# Mutating a nanobody against a WXG100 family protein

The target is a WXG100 family type VII secretion target from Chloroflexota.

Target sequence: MPEIRANPSALEASASVIESNASIIQRELRAANDLLSSLRRTFIGQRAESFFRQYDAAFAEMQGVVAQMQGLAEELRQSARALRAADQG

Starting nanobody, numbered sequentially like the target: QVQLVESGGGLVQAGGTLKLSCAASGSSFTLAYVAWYRQAPGKQRELVASIYSGDITRYADSVKGRFTISKDNAENTLYLRMNSLKPEDTAVYYCKARVPVDYPVNPYWGQGTQVTVSS

This is the structural model for those sequences.
């Protein structure tokens, strides 16, 4: 029976795209955080505290997404290595 | 600041069971990417199992159906329950995490725990 297998080069290309997008997200999060640092000094009170609490939670969630994307990219590269090794054997 | 410490390794006969633990300090596993890797003598380190957000788990083909990865966010601990152990499972097992406490997000590794499966 013919076997259908993922292409190692396609897995590596997908990993690269995921890593690039993770880097973009991290840069955007840094830029947003830098912008808000000046606002934290001038926007104060109960509404400000609620807003920054919500923002900080969203920032942590997005950092978690970056961690997941980086993990997935690593696993795709692992799969590509395994497929190349199997083809050599 | 972030430290991962593995435990629960040892010598076990083929067909046996072990449960590995990885305790984290300095960070939370709640939003983290967490995984177990292993390295047998003379071989490259390889993925064993991982947990993604939403408790989605992935396993290497060689351990599928025998090993179970889980985590306890309240105890900040990652587990690997290994059933039906084989001599080819002999390796140093490493805990790995990418945790959102850092900017940028960085990988962290434990020092490893030895698992030896005798025939």
């Amino acid at each position: 029976m013919p076997e259908i297998r993922a292409n190692p080069s396609a897995l590596e290309a997908s990993a690269s795209v995921i890593e690039s997008n993770a880097s973009i997200i991290q840069r955007e999060l840094r830029a947003a955080n830098d912008l808000l640092s000046s606002l934290r000094r001038t926007f104060i009170g109960q509404r400000a505290e609620s807003f920054f609490r919500q923002y900080d939670a969203a920032f942590a969630e997005m950092q978690g997404v970056v961690a997941q994307m980086q993990g997935l990219a690593e696993e795709l590269r692992q799969s590509a290595r395994a497929l190349r090794a199997a083809d050599q054997g | 600041q972030v430290q991962l410490v593995e435990s629960g390794g040892g010598l076990v006969q083929a067909g046996g069971t072990l449960k590995l633990s990885c305790a984290a300090s300095g960070s939370s596993f709640t939003l983290a990417y967490v995984a177990w890797y292993r390295q047998a003598p003379g071989k490259q380190r390889e993925l064993v199992a991982s947990i993604y957000s939403g408790d989605i788990t992935r396993y290497a083909d060689s351990v599928k159906g025998r090993f179970t990865i889980s985590k306890d966010n309240a105890e900040n601990t990652l587990y690997l329950r290994m059933n039906s152990l084989k001599p080819e499972d002999t390796a140093v097992y490493y805990c790995k995490a990418r945790v959102p406490v850092d900017y940028p997000v960085n990988p962290y590794w434990g020092q490893g725990t030895q698992v030896t499966v005798s025939s």

All structures and binding effects described here come from prediction, and none has been measured.

## Trial 1: S50->I + D102->S

With S50->I + D102->S, the nanobody is predicted to bind far worse than the starting design. In CDR2, S50 hydrogen-bonds to the target's E75, which isoleucine's side chain cannot do. In CDR3, D102 bonds to the target's Q63 through its backbone, which serine could in principle still do. The variant has no reliable placement, so the lost hydroxyl is only a suspect.

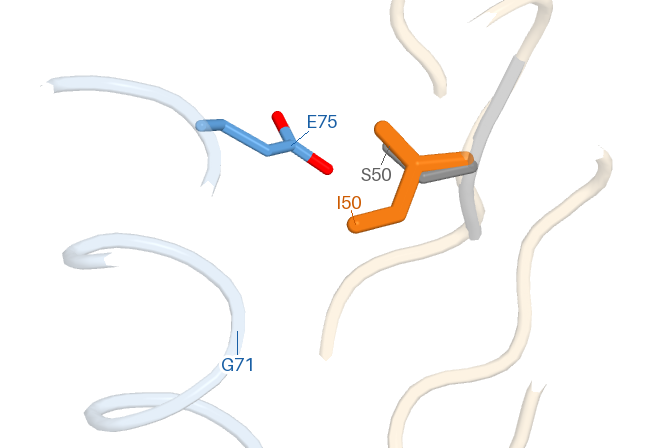
S50->I overlaid on the earlier pose near G71 and E75, with the old side chain gray, the new one orange and target residues blue. Throughout, dashed lines are the polar contacts of just the one model drawn; the text follows the consensus of the predictions, so the two can differ.

## Trial 2: L31->R + Y103->R

The pair L31->R + Y103->R is also predicted to bind far worse. L31, in CDR1, rests against the target's A60 and E61, while Y103, in CDR3, lies along its Q26 and R30 and bonds to the Q26 backbone. An arginine at 103 might be repelled by the target's R30, but there is no trustworthy complex in which to check this.

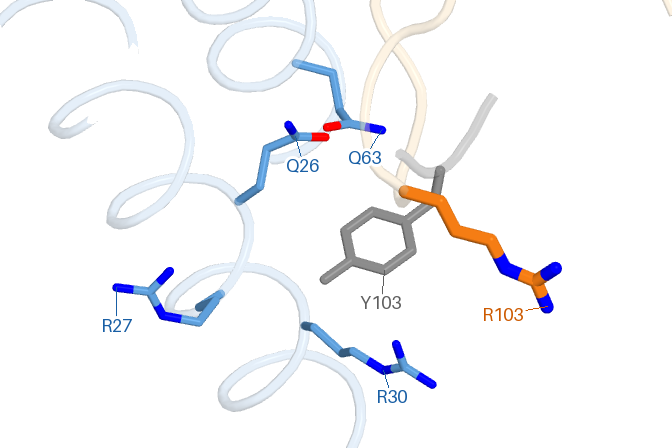
Y103->R overlaid on the earlier pose, with target Q26, R27, R30 and Q63.

## Trial 3: L31->A + R98->V

Much worse binding is predicted for L31->A + R98->V. Both mutations shorten a contacting side chain: L31 reaches the target's A60 and E61, and R98, in CDR3, covers its A67, bonds to Q70 and forms a salt bridge with E74. The variant's position is uncertain, and neither mutation can be singled out. The starting sequence remains the working design.

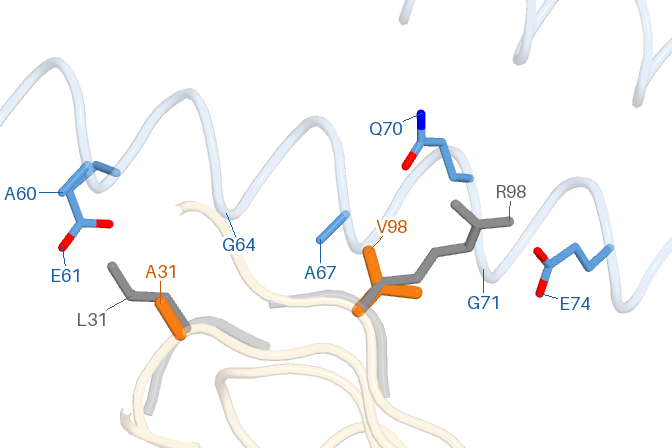
L31->A + R98->V overlaid on the earlier pose, with target A60, E61, A67, Q70 and E74.

## Trial 4: Y103->Q + P104->D

The neighboring CDR3 mutations Y103->Q + P104->D are predicted to bind better. P104 only grazes the target's Q26, whereas D104 forms a salt bridge with its R30. Q103 gives up the tyrosine's contact with R30, lies against the target's N33 and F59, and bonds to Q26 through its own backbone. The nanobody's V105 loses its backbone bond to Q26.

Offering an acid to the arginine is a plausible source of the gain, though the two mutations share the credit. Both enter the working design.

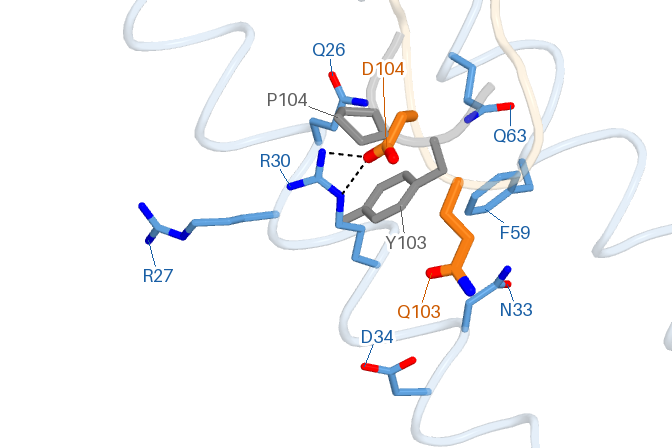
Y103->Q + P104->D among target Q26, R30, N33 and F59.

## Trial 5: I51->P + R98->I

Adding I51->P + R98->I yields a design predicted to bind better still. I98 keeps the arginine's contact with the target's A67 and Q70 but gives up its salt bridge to E74, which the nanobody's K96 still pairs with. In CDR2, I51 just brushes the target's Q68, and P51 makes no lasting contact. The backbone bonds from nanobody S53 and Q103 also disappear.

The contacts alone do not explain this gain. Isoleucine may suit the small nonpolar patch at A67, or proline may stiffen CDR2. Both mutations are carried forward.

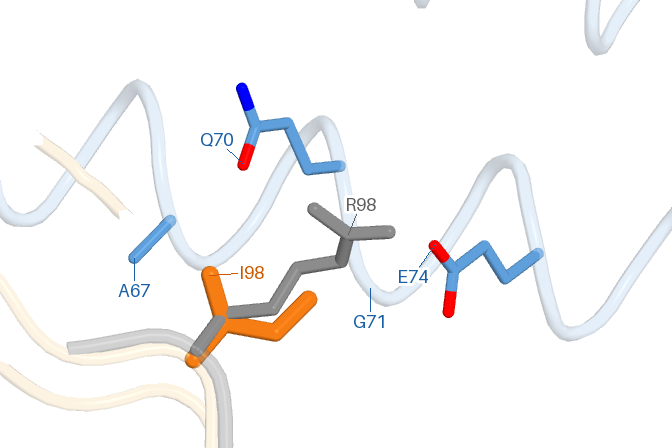
R98->I beside target A67, Q70, G71 and E74.

## Trial 6: A32->Y + Y52->W

Enlarging two side chains with A32->Y + Y52->W gives far worse predicted binding than the working design. Y32, in CDR1, touches the target's G64 and A67, but the backbone bond from A32 to Q68 is gone. W52, in CDR2, still meets the target's L72 yet lacks the tyrosine's hydrogen bonds to E75 and the L72 backbone. Extra bulk appears to be a poor exchange for these bonds.

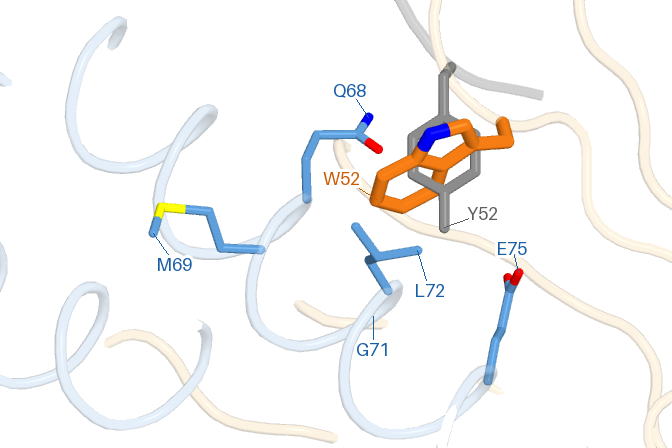
Y52->W beside target Q68, G71, L72 and E75.

## Trial 7: Y33->Q + P100->T

For Y33->Q + P100->T, the prediction is far worse binding. In CDR1, Y33 spreads over the target's A67, Q68 and G71 and bonds to E75. Glycine has no side chain, so it leaves a flat stretch of helix that a ring can cover better than glutamine. Replacing P100, which touches the target's Q63, may also loosen CDR3. These remain inferences, since no dependable pose emerges.

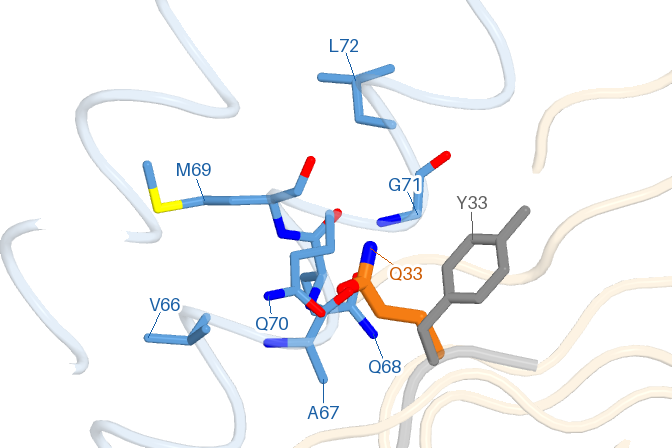
Y33->Q overlaid on the earlier pose, with target A67, Q68, G71 and L72.

## Trial 8: Y33->R + Q103->Y

The variant Y33->R + Q103->Y is predicted to bind far worse. Its new contacts look attractive: R33 forms a salt bridge with the target's E75 and hydrogen-bonds to Q68, while Y103 bonds to the target's R30 and N33 and touches F59. However, nanobody A32 loses its bond to Q68, and Y52 no longer rests against the target's L72. New polar contacts may not repay a disturbance to their neighbors.

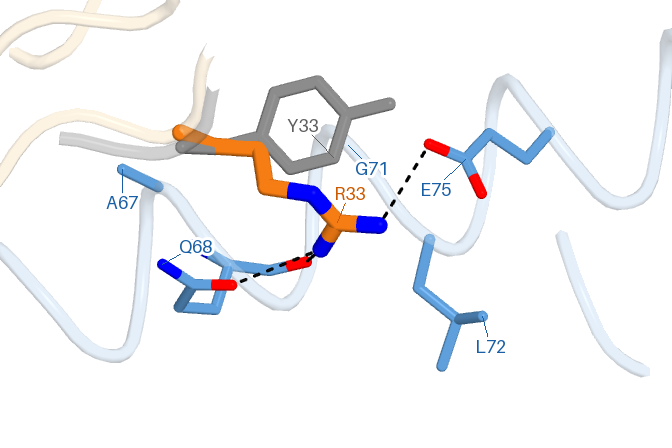
Y33->R with target A67, Q68, G71 and E75.

## Trial 9: R58->K + I98->P

Predicted binding is far worse with R58->K + I98->P. R58, in CDR2, forms a salt bridge with the target's E75, and lysine keeps the charge but has a different reach and bonding geometry. Proline at 98 could bend the CDR3 backbone where isoleucine meets the target's A67 and Q70. Without a credible pose, the cause stays open.

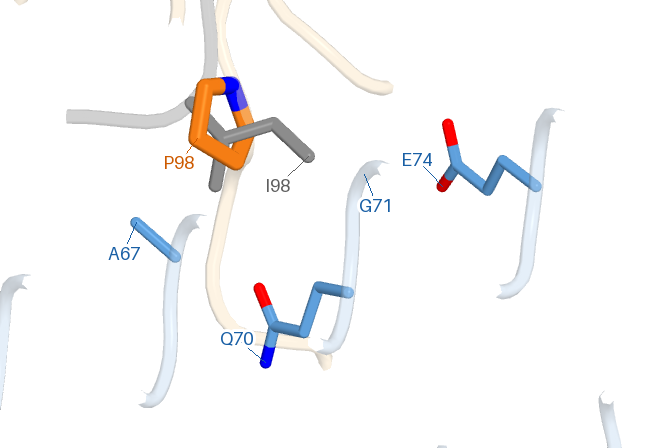
I98->P overlaid on the earlier pose, with target A67, Q70, G71 and E74.

## Trial 10: I98->Y + P100->A

The CDR3 pair I98->Y + P100->A is predicted to bind much worse. Y98 keeps the contacts with target A67 and Q70, extends to G71 and bonds to E74, and A100 still touches Q63. Nanobody Y37 and K96 gain packing contacts, while L31 leaves the target's A60. Little here accounts for so large a drop, although a loop lacking its proline may be harder to hold in shape.

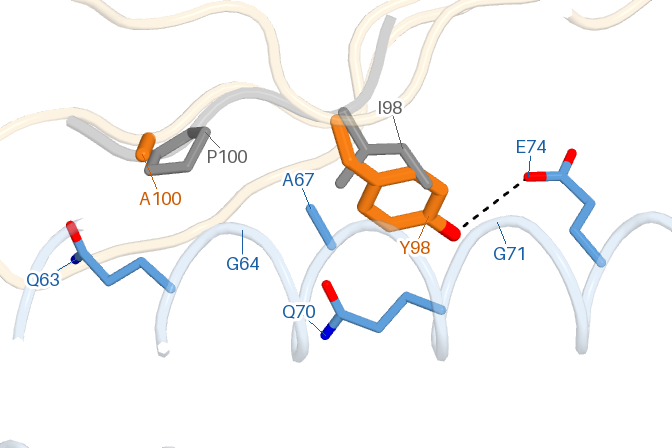
I98->Y + P100->A with target Q63, A67, Q70, G71 and E74.

## Trial 11: Y33->D + S53->Q

Making Y33->D + S53->Q leads to far worse predicted binding. Aspartate removes the ring that covers the target's A67, Q68 and G71 and puts a negative charge near E75, where repulsion is likely. S53, in CDR2, has only a marginal contact with Q68 to lose. Position 33 is thus the likelier cause, though the variant cannot be placed with confidence.

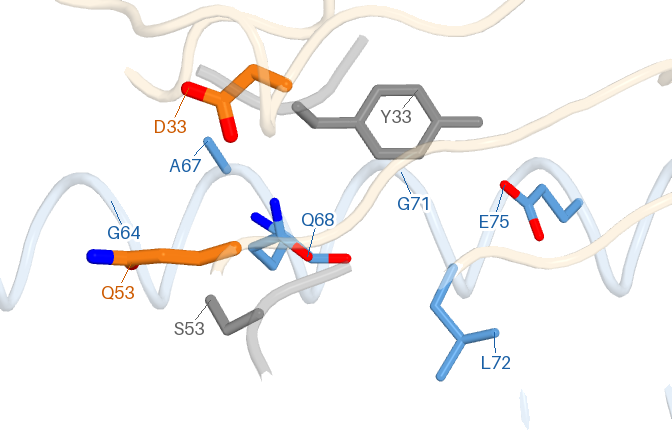
Y33->D + S53->Q overlaid on the earlier pose, with target A67, Q68, G71 and E75.

## Trial 12: S50->N + D104->T

The design with S50->N + D104->T is predicted to bind worse. N50 preserves the hydrogen bond to the target's E75, though nearby nanobody Y52 loses its packing against L72. Uncharged T104 cannot keep the salt bridge with the target's R30 and only skims Q26 and Q63. This fits a useful role for the acid at 104 without isolating it.

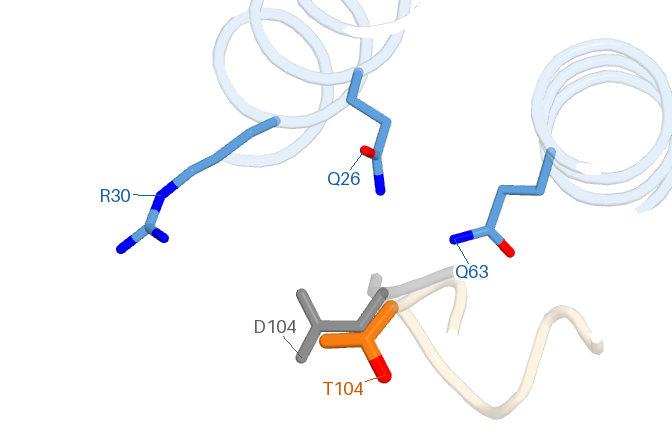
D104->T near target Q26, R30 and Q63.

## Trial 13: Y52->D + V105->F

Worse binding is predicted for Y52->D + V105->F. D52 loses the tyrosine's hold on target L72 and E75, keeping just a faint contact with Q68. In CDR3, F105 adds the target's Q26 and Q70 to the valine's Q63, V66 and A67. Yet nanobody D102, Q103 and D104 lose their contacts with Q63, N33 and R30, respectively, suggesting that the larger ring displaces the loop.

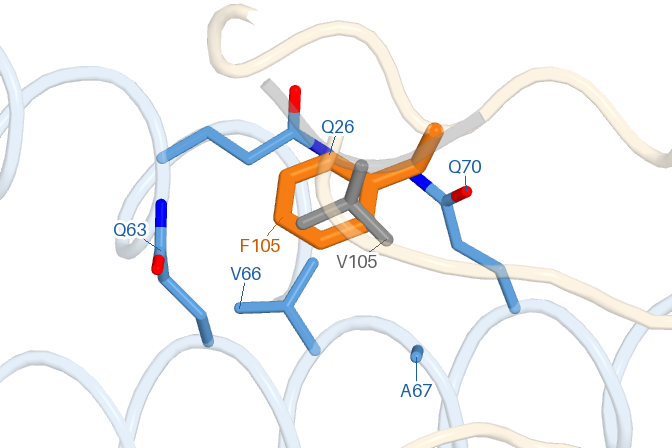
V105->F among target Q26, Q63, V66, A67 and Q70.

## Trial 14: Y33->F + I98->L

The chemically conservative pair Y33->F + I98->L is predicted to bind far worse. F33 covers the same target residues as tyrosine but has no hydroxyl to offer E75. L98, branched farther from the backbone than isoleucine, keeps the target's Q70 and loses A67. A new backbone bond from nanobody Q103 to Q63 does not appear to compensate. One hydroxyl or one branch point may matter greatly here.

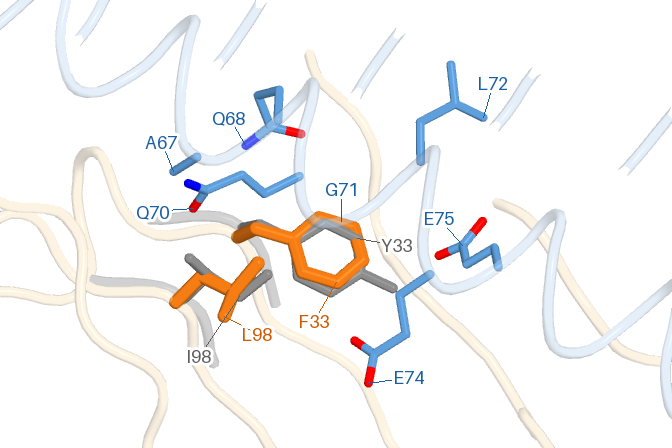
Y33->F + I98->L with target A67, Q68, Q70, G71 and E75.

## Trial 15: A32->S + R58->L

With A32->S + R58->L, predicted binding is again much worse. Leucine cannot replace the salt bridge from R58 to the target's E75. A32 bonds to the target's Q68 through its backbone, so serine need not break that link. The lost charge is the simpler explanation, but the variant has no well-defined pose to support it.

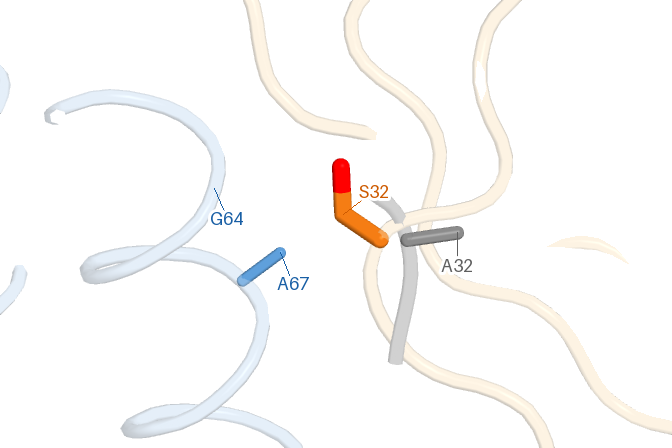
A32->S near target G64 and A67.

## Trial 16: S50->Y + I98->H

The combination S50->Y + I98->H is predicted to bind far worse. Tyrosine keeps a hydroxyl at 50 but holds it much farther out, probably crowding the site where serine meets the target's E75. Histidine brings a polar ring to the patch at target A67 and Q70. Either could be responsible, and the binding arrangement is unresolved.

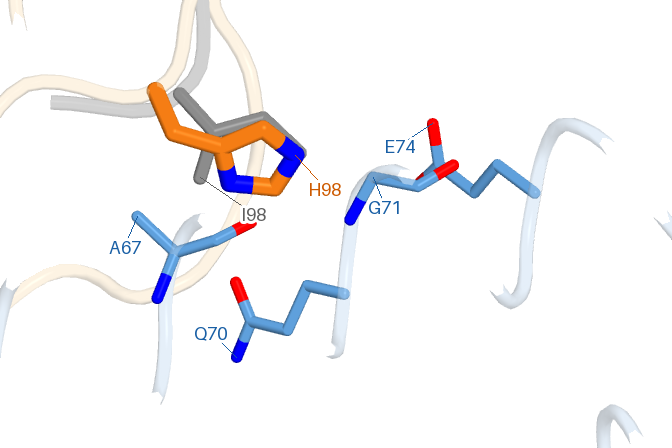
I98->H overlaid on the earlier pose, with target A67, Q70, G71 and E74.

## Trial 17: Y52->N + V105->H

Far worse binding is predicted for Y52->N + V105->H, and the nanobody shifts on the target. N52, apparently too short to reach target L72 and E75, only grazes Q68. H105 keeps the target's V66 and A67 but trades Q63 for Q70. As in trial 13, nanobody D102, Q103 and D104 lose their contacts. Both trials shorten 52 and enlarge 105, so these effects cannot be separated.

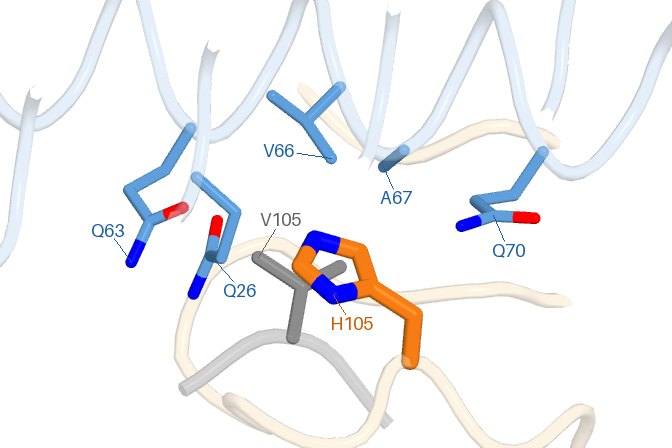
V105->H among target Q26, Q63, V66, A67 and Q70.

## Trial 18: Y33->W + Q103->Y

The variant Y33->W + Q103->Y is predicted to bind about as well as the working design, which is retained. W33 loses the target's A67 but still covers Q68 and G71 and bonds to E75. Y103 touches the target's N33 and F59 and makes backbone bonds to Q26, R30 and Q63. Nanobody Y37, L47 and R58 also gain contacts.

Trial 8 differs from this variant only at position 33, so tryptophan is clearly preferred to arginine in this background. Like tyrosine, it combines an aromatic face with a hydrogen-bond donor.

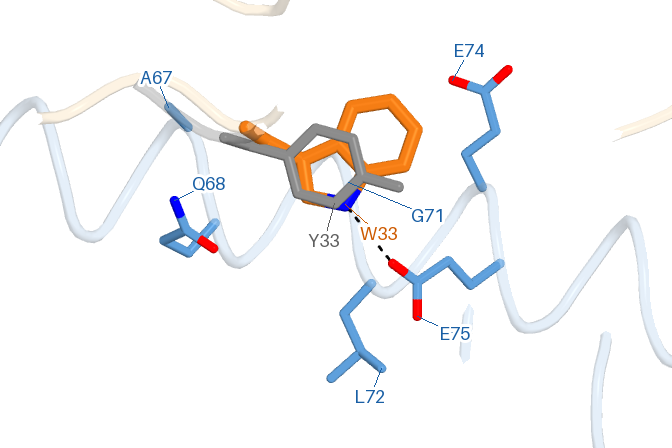
Y33->W with target A67, Q68, G71 and E75.

## The resulting design

The best design overall comes from trial 5 and carries I51->P + R98->I + Y103->Q + P104->D. It is predicted to bind far better than the starting nanobody, with moderate confidence in the modelled interface.

Final sequence: QVQLVESGGGLVQAGGTLKLSCAASGSSFTLAYVAWYRQAPGKQRELVASPYSGDITRYADSVKGRFTISKDNAENTLYLRMNSLKPEDTAVYYCKAIVPVDQDVNPYWGQGTQVTVSS

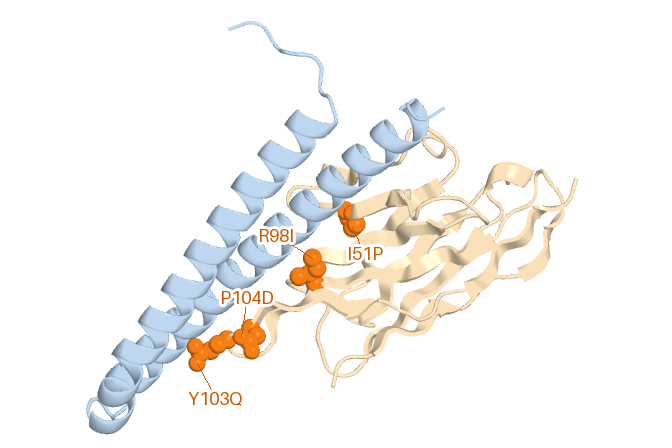
The final complex, with the target pale blue, the nanobody pale orange and the mutated side chains as orange spheres.

## What this target wants from a binder

The predictions favor a cluster of hydrogen-bond donors and positive charge around the target's E75, supplied by nanobody Y33, S50, Y52 and R58, with K96 pairing with nearby E74. Position 33 seems to need an aromatic ring that covers the target's G71 while donating to E75, as tyrosine and tryptophan do. Tyrosine at 52 bridges the target's L72 and E75, and the backbone of nanobody A32 holds Q68.

In CDR3, the predictions favor compact nonpolar side chains along the helix, with I98, P100 and V105 covering target Q63, V66, A67 and Q70. An acid at 104 complements the target's R30, while 103 appears to accept glutamine or tyrosine beside the target's N33.

The predictions argue against removing donors to the target's E75, placing acids near it, putting rings at nanobody positions 32, 50, 98 or 105, or replacing P100. Because the mutations come in pairs, these preferences are mostly inferred, and added contacts alone are a poor guide to predicted binding.